User: What surface does this 94-residue minibinder cover on its target, a WGR domain-containing protein from Sirenicapillariaceae?

Target: MNATITTIRKVTLNFFDPSCNSNKVWIGTVTSDGKFIAEWGRVLEGSHRQSKTKQFPSISQAENELDKKIAEKLGLWLSIHRNR

Starting binder: DEFVGPDAADPNAPGLTVTGEGPVESVLRDAYRILRRARGRRTRLRRRTRFTRSARSELRRARRLRRRLRRDRPRFYRAIARQIERAIAELEAQ

Predicted starting complex, target first:
Amino acid sequence: MNATITTIRKVTLNFFDPSCNSNKVWIGTVTSDGKFIAEWGRVLEGSHRQSKTKQFPSISQAENELDKKIAEKLGLWLSIHRNR
Amino acid sequence: DEFVGPDAADPNAPGLTVTGEGPVESVLRDAYRILRRARGRRTRLRRRTRFTRSARSELRRARRLRRRLRRDRPRFYRAIARQIERAIAELEAQ
């Protein structure tokens, strides 16, 4: 059995808003053992990121979770900044 | 002439950068570009400074993306599709 865990897919979202001095990052990762790893925080404090991991029965299900979180983050961002 | 990031005409505008090579990432970059350009166009029209010659081109791009969103994963892309529909309606009204 190959115990090497590799990254299947990684998405980085950087939310930048100089009007309120905001520079945040959200990173979603799917690994070959079916994990979805979310990391987020301020870019200036890159080492102070929060993280959450979820295990799924398959890589496919982990990728679905990643897609869902991306859509949620983009939808929220677009809603907040639409009126500007 | 690909642009992903803050609007160069408004350096204080908020921005979103998407890194990754998947089809969802591609959709997000395209959607963001279309929506940002529509916002910039709306601002210029409000000030009556000029019409851009790319209005027809932007409408074609938005309609093409709308077709992709409906074809691929319409429930998943619902929030994005709603914003793209609003941009299309704005462009058509011009």
């Amino acid at each position: 059995m190959n115990a090497t865990i590799t990254t299947i897919r990684k998405v980085t979202l950087n939310f930048f808003d100089p009007s309120c001095n905001s520079n945040k990052v959200w990173i979603g990762t799917v690994t070959s053992d079916g994990k979805f790893i979310a990391e987020w925080g301020r870019v200036l404090e890159g080492s102070h990121r929060q993280s959450k991991t979820k295990q799924f029965p398959s890589i496919s299900q982990a990728e679905n979770e990643l897609d869902k979180k991306i859509a949620e983050k983009l939808g929220l961002w677009l809603s907040i900044h639409r009126n500007r | 002439d690909e642009f992903v990031g803050p609007d160069a005409a408004d350096p204080n505008a908020p921005g979103l950068t998407v890194t990754g090579e998947g089809p969802v990432e591609s959709v997000l970059r395209d959607a963001y570009r279309i929506l940002r350009r529509a916002r910039g166009r709306r601002t210029r029209l409000r000030r009556r400074t000029r019409f851009t010659r790319s209005a027809r081109s932007e409408l074609r791009r938005a309609r093409r993306l709308r077709r992709r969103l409906r074809r691929d994963r319409p429930r998943f892309y619902r929030a994005i599709a709603r914003q793209i529909e609003r941009a299309i309606a704005e462009l058509e009204a011009q």

Model: The site spans a strand, one face of a helix and nearby loops, though the starting binder has no reliable placement. Every structure and outcome here is computed, not measured. Each mutant is compared with the best design so far, the reference, and residues are the binder's unless assigned to the target.

User: Gly15, in the first strand, has no dependable contacts. How does G15N change predicted affinity?

Model: It holds about steady, and the placement remains uncertain.

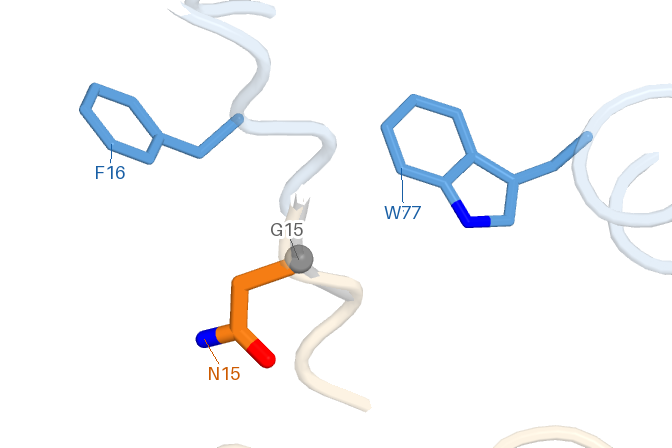
G15N with target Phe16 and Trp77, showing the old side chain in gray, the new in orange and target residues in blue. The close-ups each come from a single predicted structure, whose polar contacts are dashed; the text counts only contacts that most of the models share.

User: How does G15S, with V24M in the first helix, alter the interaction?

Model: The modelled interaction is essentially unaltered, with no trustworthy contacts to interpret.

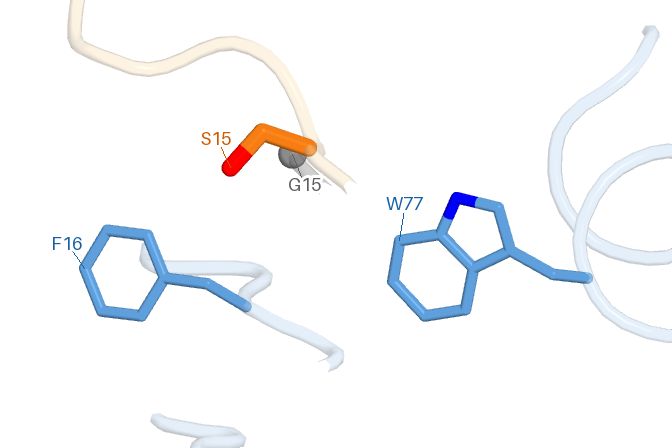
G15S with target Phe16 and Trp77.

User: Is binding lower or higher after the loop substitution P14L?

Model: Predicted binding is lower. Neither version docks convincingly, so the cause is unclear.

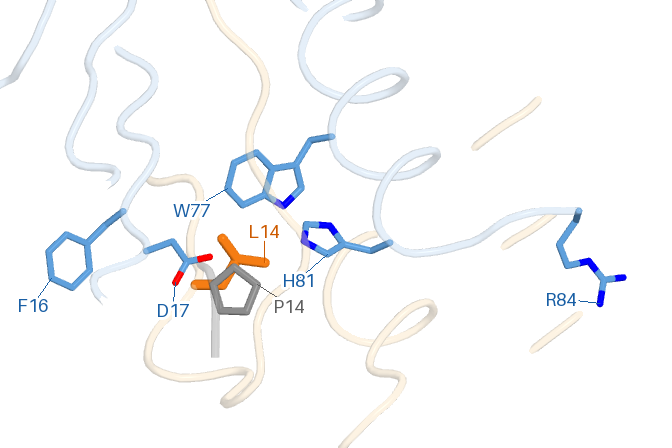
P14L with target Phe16, Asp17, Trp77, His81 and Arg84.

User: What does L16Q, in the first strand, do to affinity?

Model: Predicted affinity falls. Losing a hydrophobic side chain may matter, but the pose is too uncertain to tell.

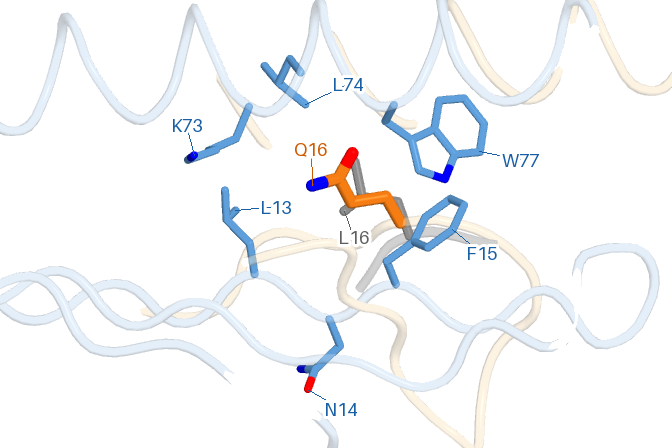
L16Q with target Leu13, Phe15, Leu74 and Trp77.

User: How does G15T, in the same strand, affect the interaction?

Model: The predicted interaction is enhanced, and this mutant becomes the reference. Thr15 forms a backbone hydrogen bond with target Phe16. Threonine suits strands better than glycine, asparagine or serine, which may help the two backbones pair.

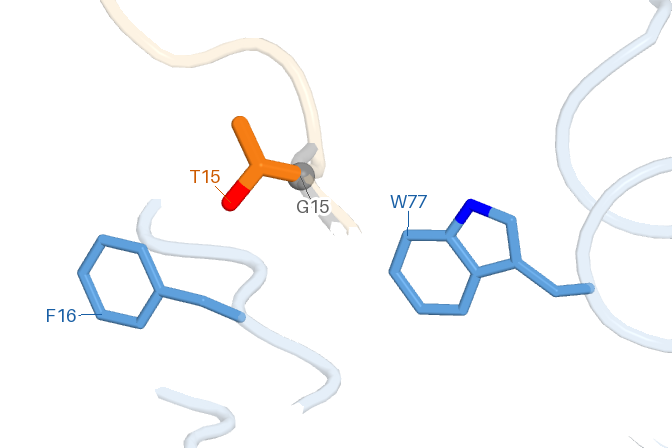
G15T with target Phe16 and Trp77.

User: Loop residue Arg73 makes a salt bridge with target Asp67. Is binding lower or higher after R73F?

Model: Much higher in the prediction, so R73F is carried forward. Phe73 has no lasting target contact, but Arg75 now hydrogen-bonds to target Asn64 and rests against target Asp67 and Lys68. Leu28 loosens from target Ile70 and Leu74. The benefit seems indirect, perhaps through repositioning Arg75.

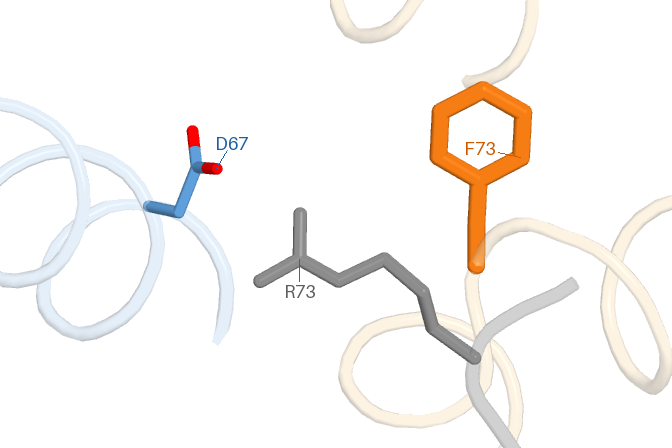
R73F with target Asp67.

User: Pro23, in a loop, has no consistent target contact. What happens to affinity with P23S?

Model: Predicted affinity falls sharply. Ser23 grazes target Ile8 and Leu16 meets target Leu13, but Arg75 loses target Asn64, Asp67 and Ala71. In this design, a looser loop may change how distant parts sit.

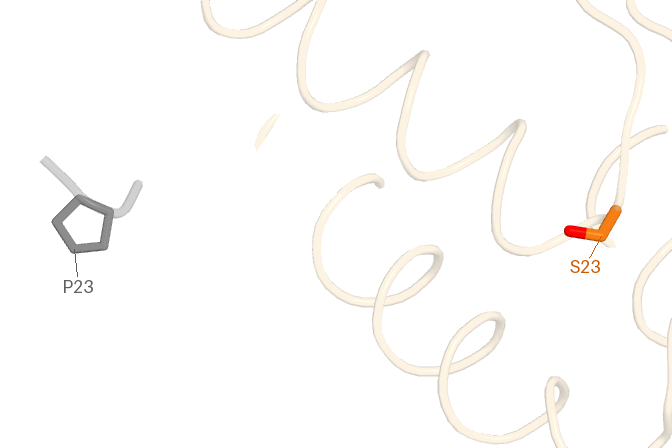
P23S, with the old binder laid onto the new pose.

User: In the third helix, Phe76 lies against target Asp67, Ile70 and Ala71, and Gln83 against target Leu78. How do F76I and Q83L together alter the interaction?

Model: The modelled interaction is greatly diminished. Ile76 retains only target Ala71, while Leu83 keeps target Leu78. Despite new packing elsewhere, Glu25 loses its salt bridge to target Arg9, and Arg75 its hydrogen bond. Isoleucine may cover the target helix less well than a broad ring, but neither substitution is tested alone.

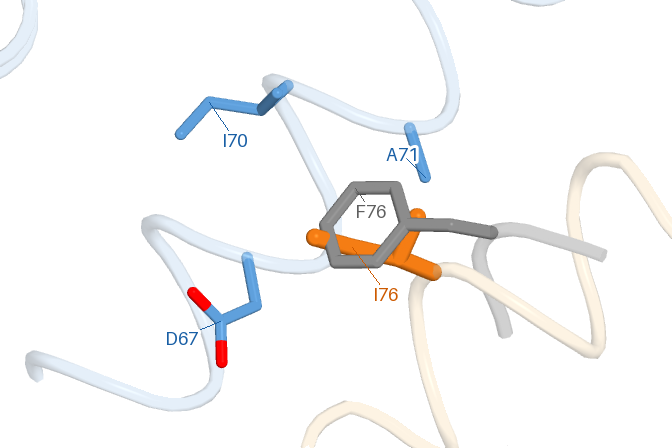
F76I with target Asp67, Ile70 and Ala71.

User: First-helix Leu28 brushes target Ile70 and Leu74, and Gln83 sits on target Leu78. Is binding lower or higher after L28M with Q83M?

Model: Predicted binding is far lower. Met28 settles on target Ile70, while Met83 only skims target Gly75 and Leu78. Leu16 and Tyr32 gain packing, but Arg75 and Phe76 lose some. Those losses may dominate, though either substitution could be responsible.

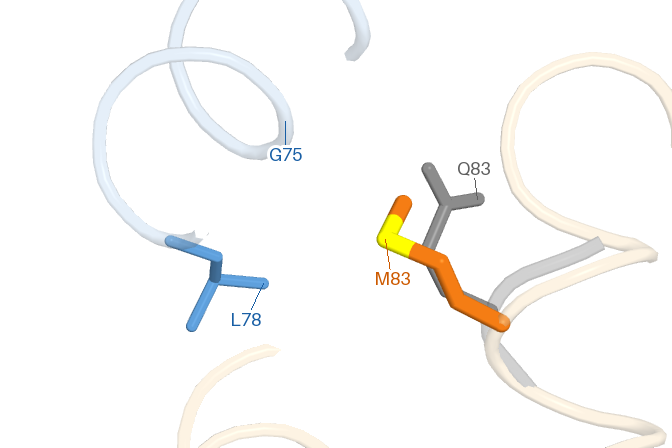
Q83M with target Gly75 and Leu78, the old binder laid onto the new pose.

User: First-strand Gly20 just reaches target Lys10. How does G20L change affinity?

Model: Predicted affinity rises, giving a new reference. Leu20 lies against target Val11 and the pose shifts: Glu21 pairs its backbone with target Lys10, Thr15 leans on target Phe16, and Ser26 meets target Arg9. Hydrophobic contact and longer strand pairing probably outweigh the contacts Glu25 and Leu35 lose.

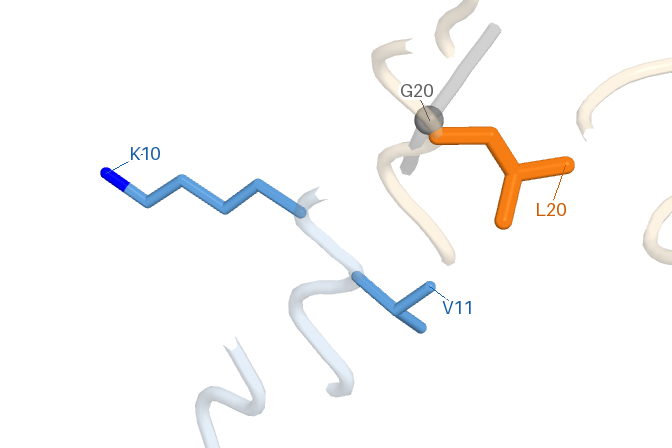
G20L with target Lys10 and Val11.

User: Thr15 now both hydrogen-bonds to and rests on target Phe16. How does T15L alter the interaction?

Model: It leaves the predicted interaction about the same, so Thr15 stays. Leucine keeps both contacts, as the hydrogen bond uses only backbone atoms.

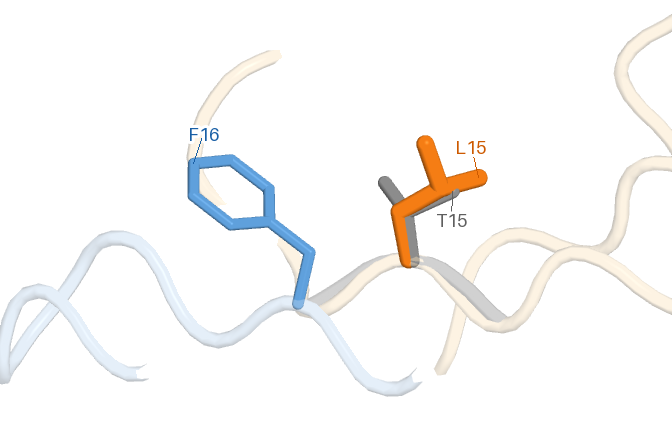
T15L with target Phe16.

User: First-helix Ala38 lightly touches target Leu78. Is binding lower or higher after A38Q?

Model: Neither; predicted binding is essentially the same. Gln38 is just as peripheral, and Thr43 loses a hydrogen bond to target Trp77 at little apparent cost. The reference stands.

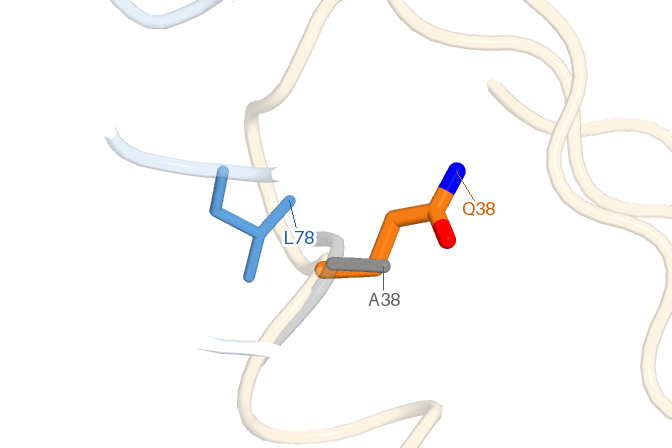
A38Q with target Leu78.

User: Returning to Thr15 and its contacts with target Phe16, what does T15M do to affinity?

Model: Predicted affinity holds steady, and the reference is unchanged. Methionine preserves both contacts, suggesting that several strand-compatible side chains serve here.

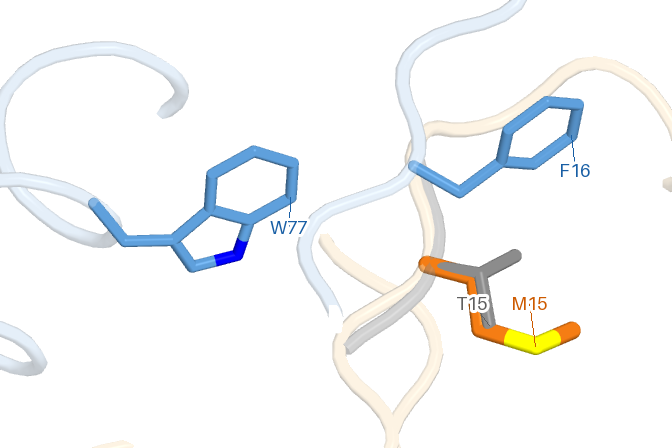
T15M with target Phe16 and Trp77.

User: First-strand Thr19 shares a backbone hydrogen bond with target Thr12. How does T19G affect the interaction?

Model: The computed interaction is severely diminished, and the binder loses its reliable placement. Glycine could make the same bond, but its flexibility probably destabilizes the strand.

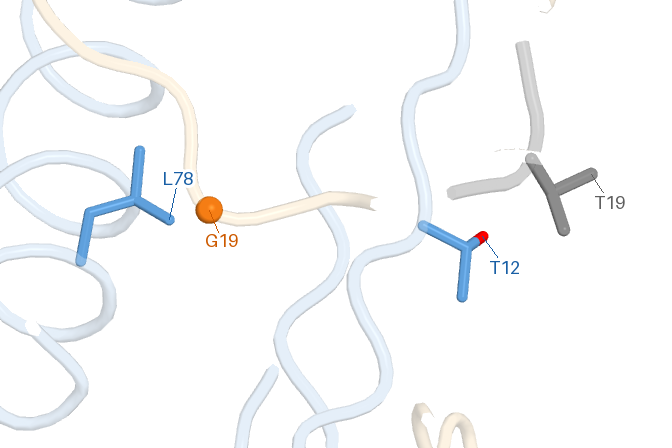
T19G laid onto the earlier pose, with target Thr12 and Leu78.

User: Gly22, ending that strand, grazes target Ile8. Is binding lower or higher after G22D?

Model: Far lower, by prediction, with no convincing docked pose. This spot may need glycine's small size or unusual backbone angles, or may not tolerate a charge.

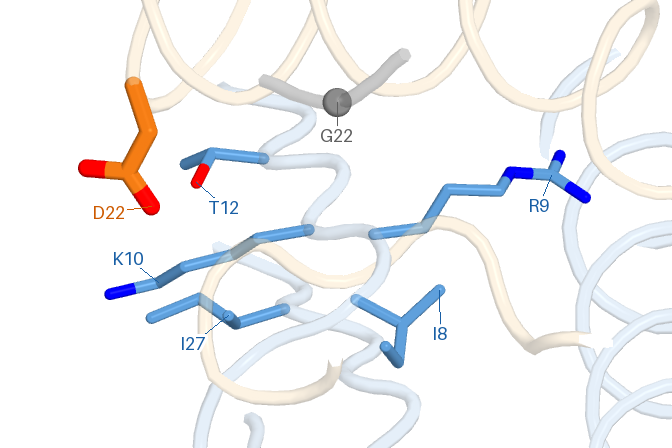
G22D laid onto the earlier pose, with target Ile8, Arg9, Lys10, Thr12 and Ile27.

User: Leu20 rests on target Val11, and first-helix Arg29 lies near the similarly charged target Arg9. How do L20A and R29L change affinity?

Model: Predicted affinity drops steeply. Ala20 hardly reaches target Lys10 and Val11, and Leu29 has no stable contact. Thr15's packing and Thr43's hydrogen bond also go. Lost hydrophobic contact may outweigh any relief of repulsion, but the two effects cannot be separated.

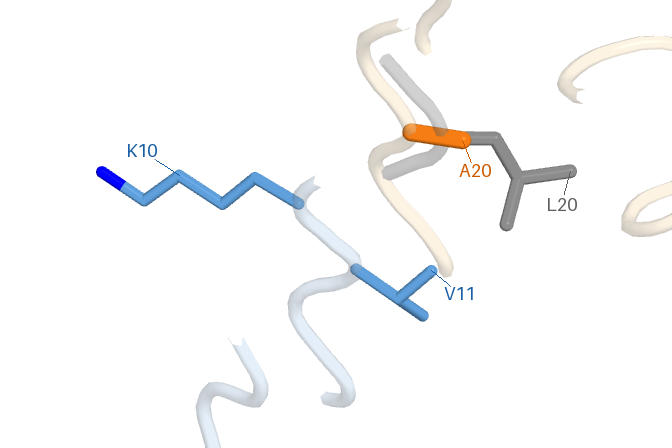
L20A with target Lys10 and Val11.

User: Pro23 now brushes target Ile8 and Arg9, while second-strand Arg47 has no regular contact. How does P23S with R47I alter the interaction?

Model: The predicted interaction is enhanced, and both join the reference. Ser23 grazes target Ile8, and Ile47 makes no lasting contact. Pro14 trades target Trp77 for target Phe15, Thr43 replaces Arg41 on target Leu78, and Thr15 loses its packing. Since P23S alone fares badly before G20L, the difference could reflect the shifted pose, R47I or both.

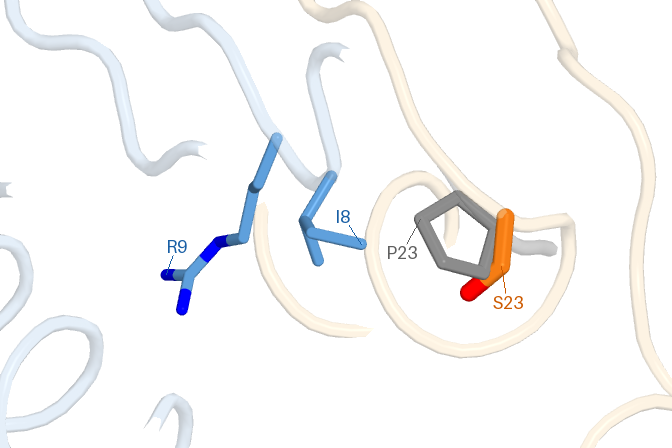
P23S with target Ile8 and Arg9.

User: First-helix Arg33 forms a salt bridge with target Asp67 but sits near target Arg9. Is binding lower or higher after R33F?

Model: Neither; modelled binding is about equal, so Arg33 stays. Phe33 covers target Ile70, Ala71 and Leu74, and this packing, with less repulsion, plausibly offsets the lost salt bridge.

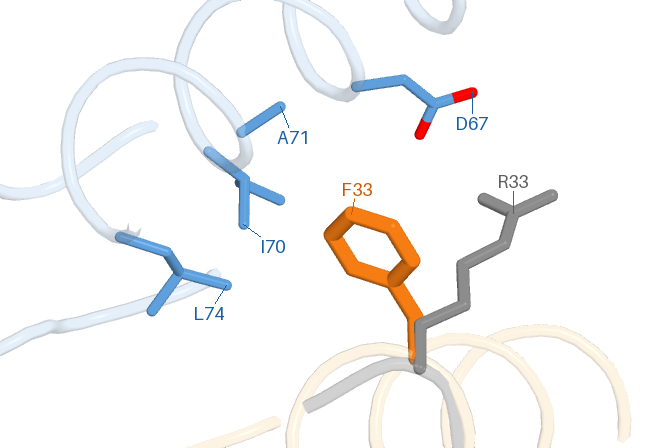
R33F with target Asp67, Ile70, Ala71 and Leu74.

User: Which design is best overall?

Model: The one carrying G15T, G20L, P23S, R47I and R73F. It is predicted to bind far better than the start, with a confidently modelled interface.

Final binder: DEFVGPDAADPNAPTLTVTLEGSVESVLRDAYRILRRARGRRTRLRIRTRFTRSARSELRRARRLRRRLRRDFPRFYRAIARQIERAIAELEAQ

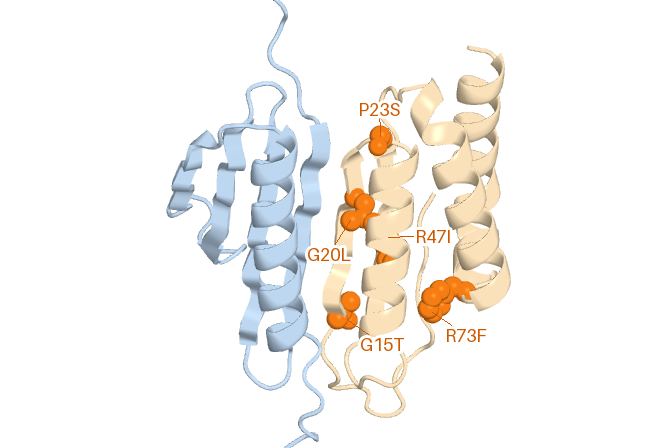
The final complex, with the target pale blue, the binder pale orange and side chains that differ from the start as orange spheres.

User: What does this target want from a binder?

Model: The predictions favor a strand paired with the target's own, with Thr15, Thr17, Thr19 and Glu21 bonding through their backbones to target Phe16, Asn14, Thr12 and Lys10. Position 15 accepts threonine, leucine or methionine. Hydrophobic side chains lie in between: Leu16 on target Phe15, Trp77 and Leu78, Val18 on target Leu13, and Leu20 on target Val11.

Alongside, Ile34 and Arg37 cover target Leu74, while Asp30 and Arg33 complement the charges of target Arg9 and Asp67, though phenylalanine also serves at 33. Phenylalanine is favored over arginine at 73, apparently indirectly.

The predictions argue against glycine at 19 and aspartate at 22, and, without structural explanation, leucine at 14 and glutamine at 16. Shrinking Leu20 or Phe76 also looks risky, although L20A and F76I appear only alongside other substitutions.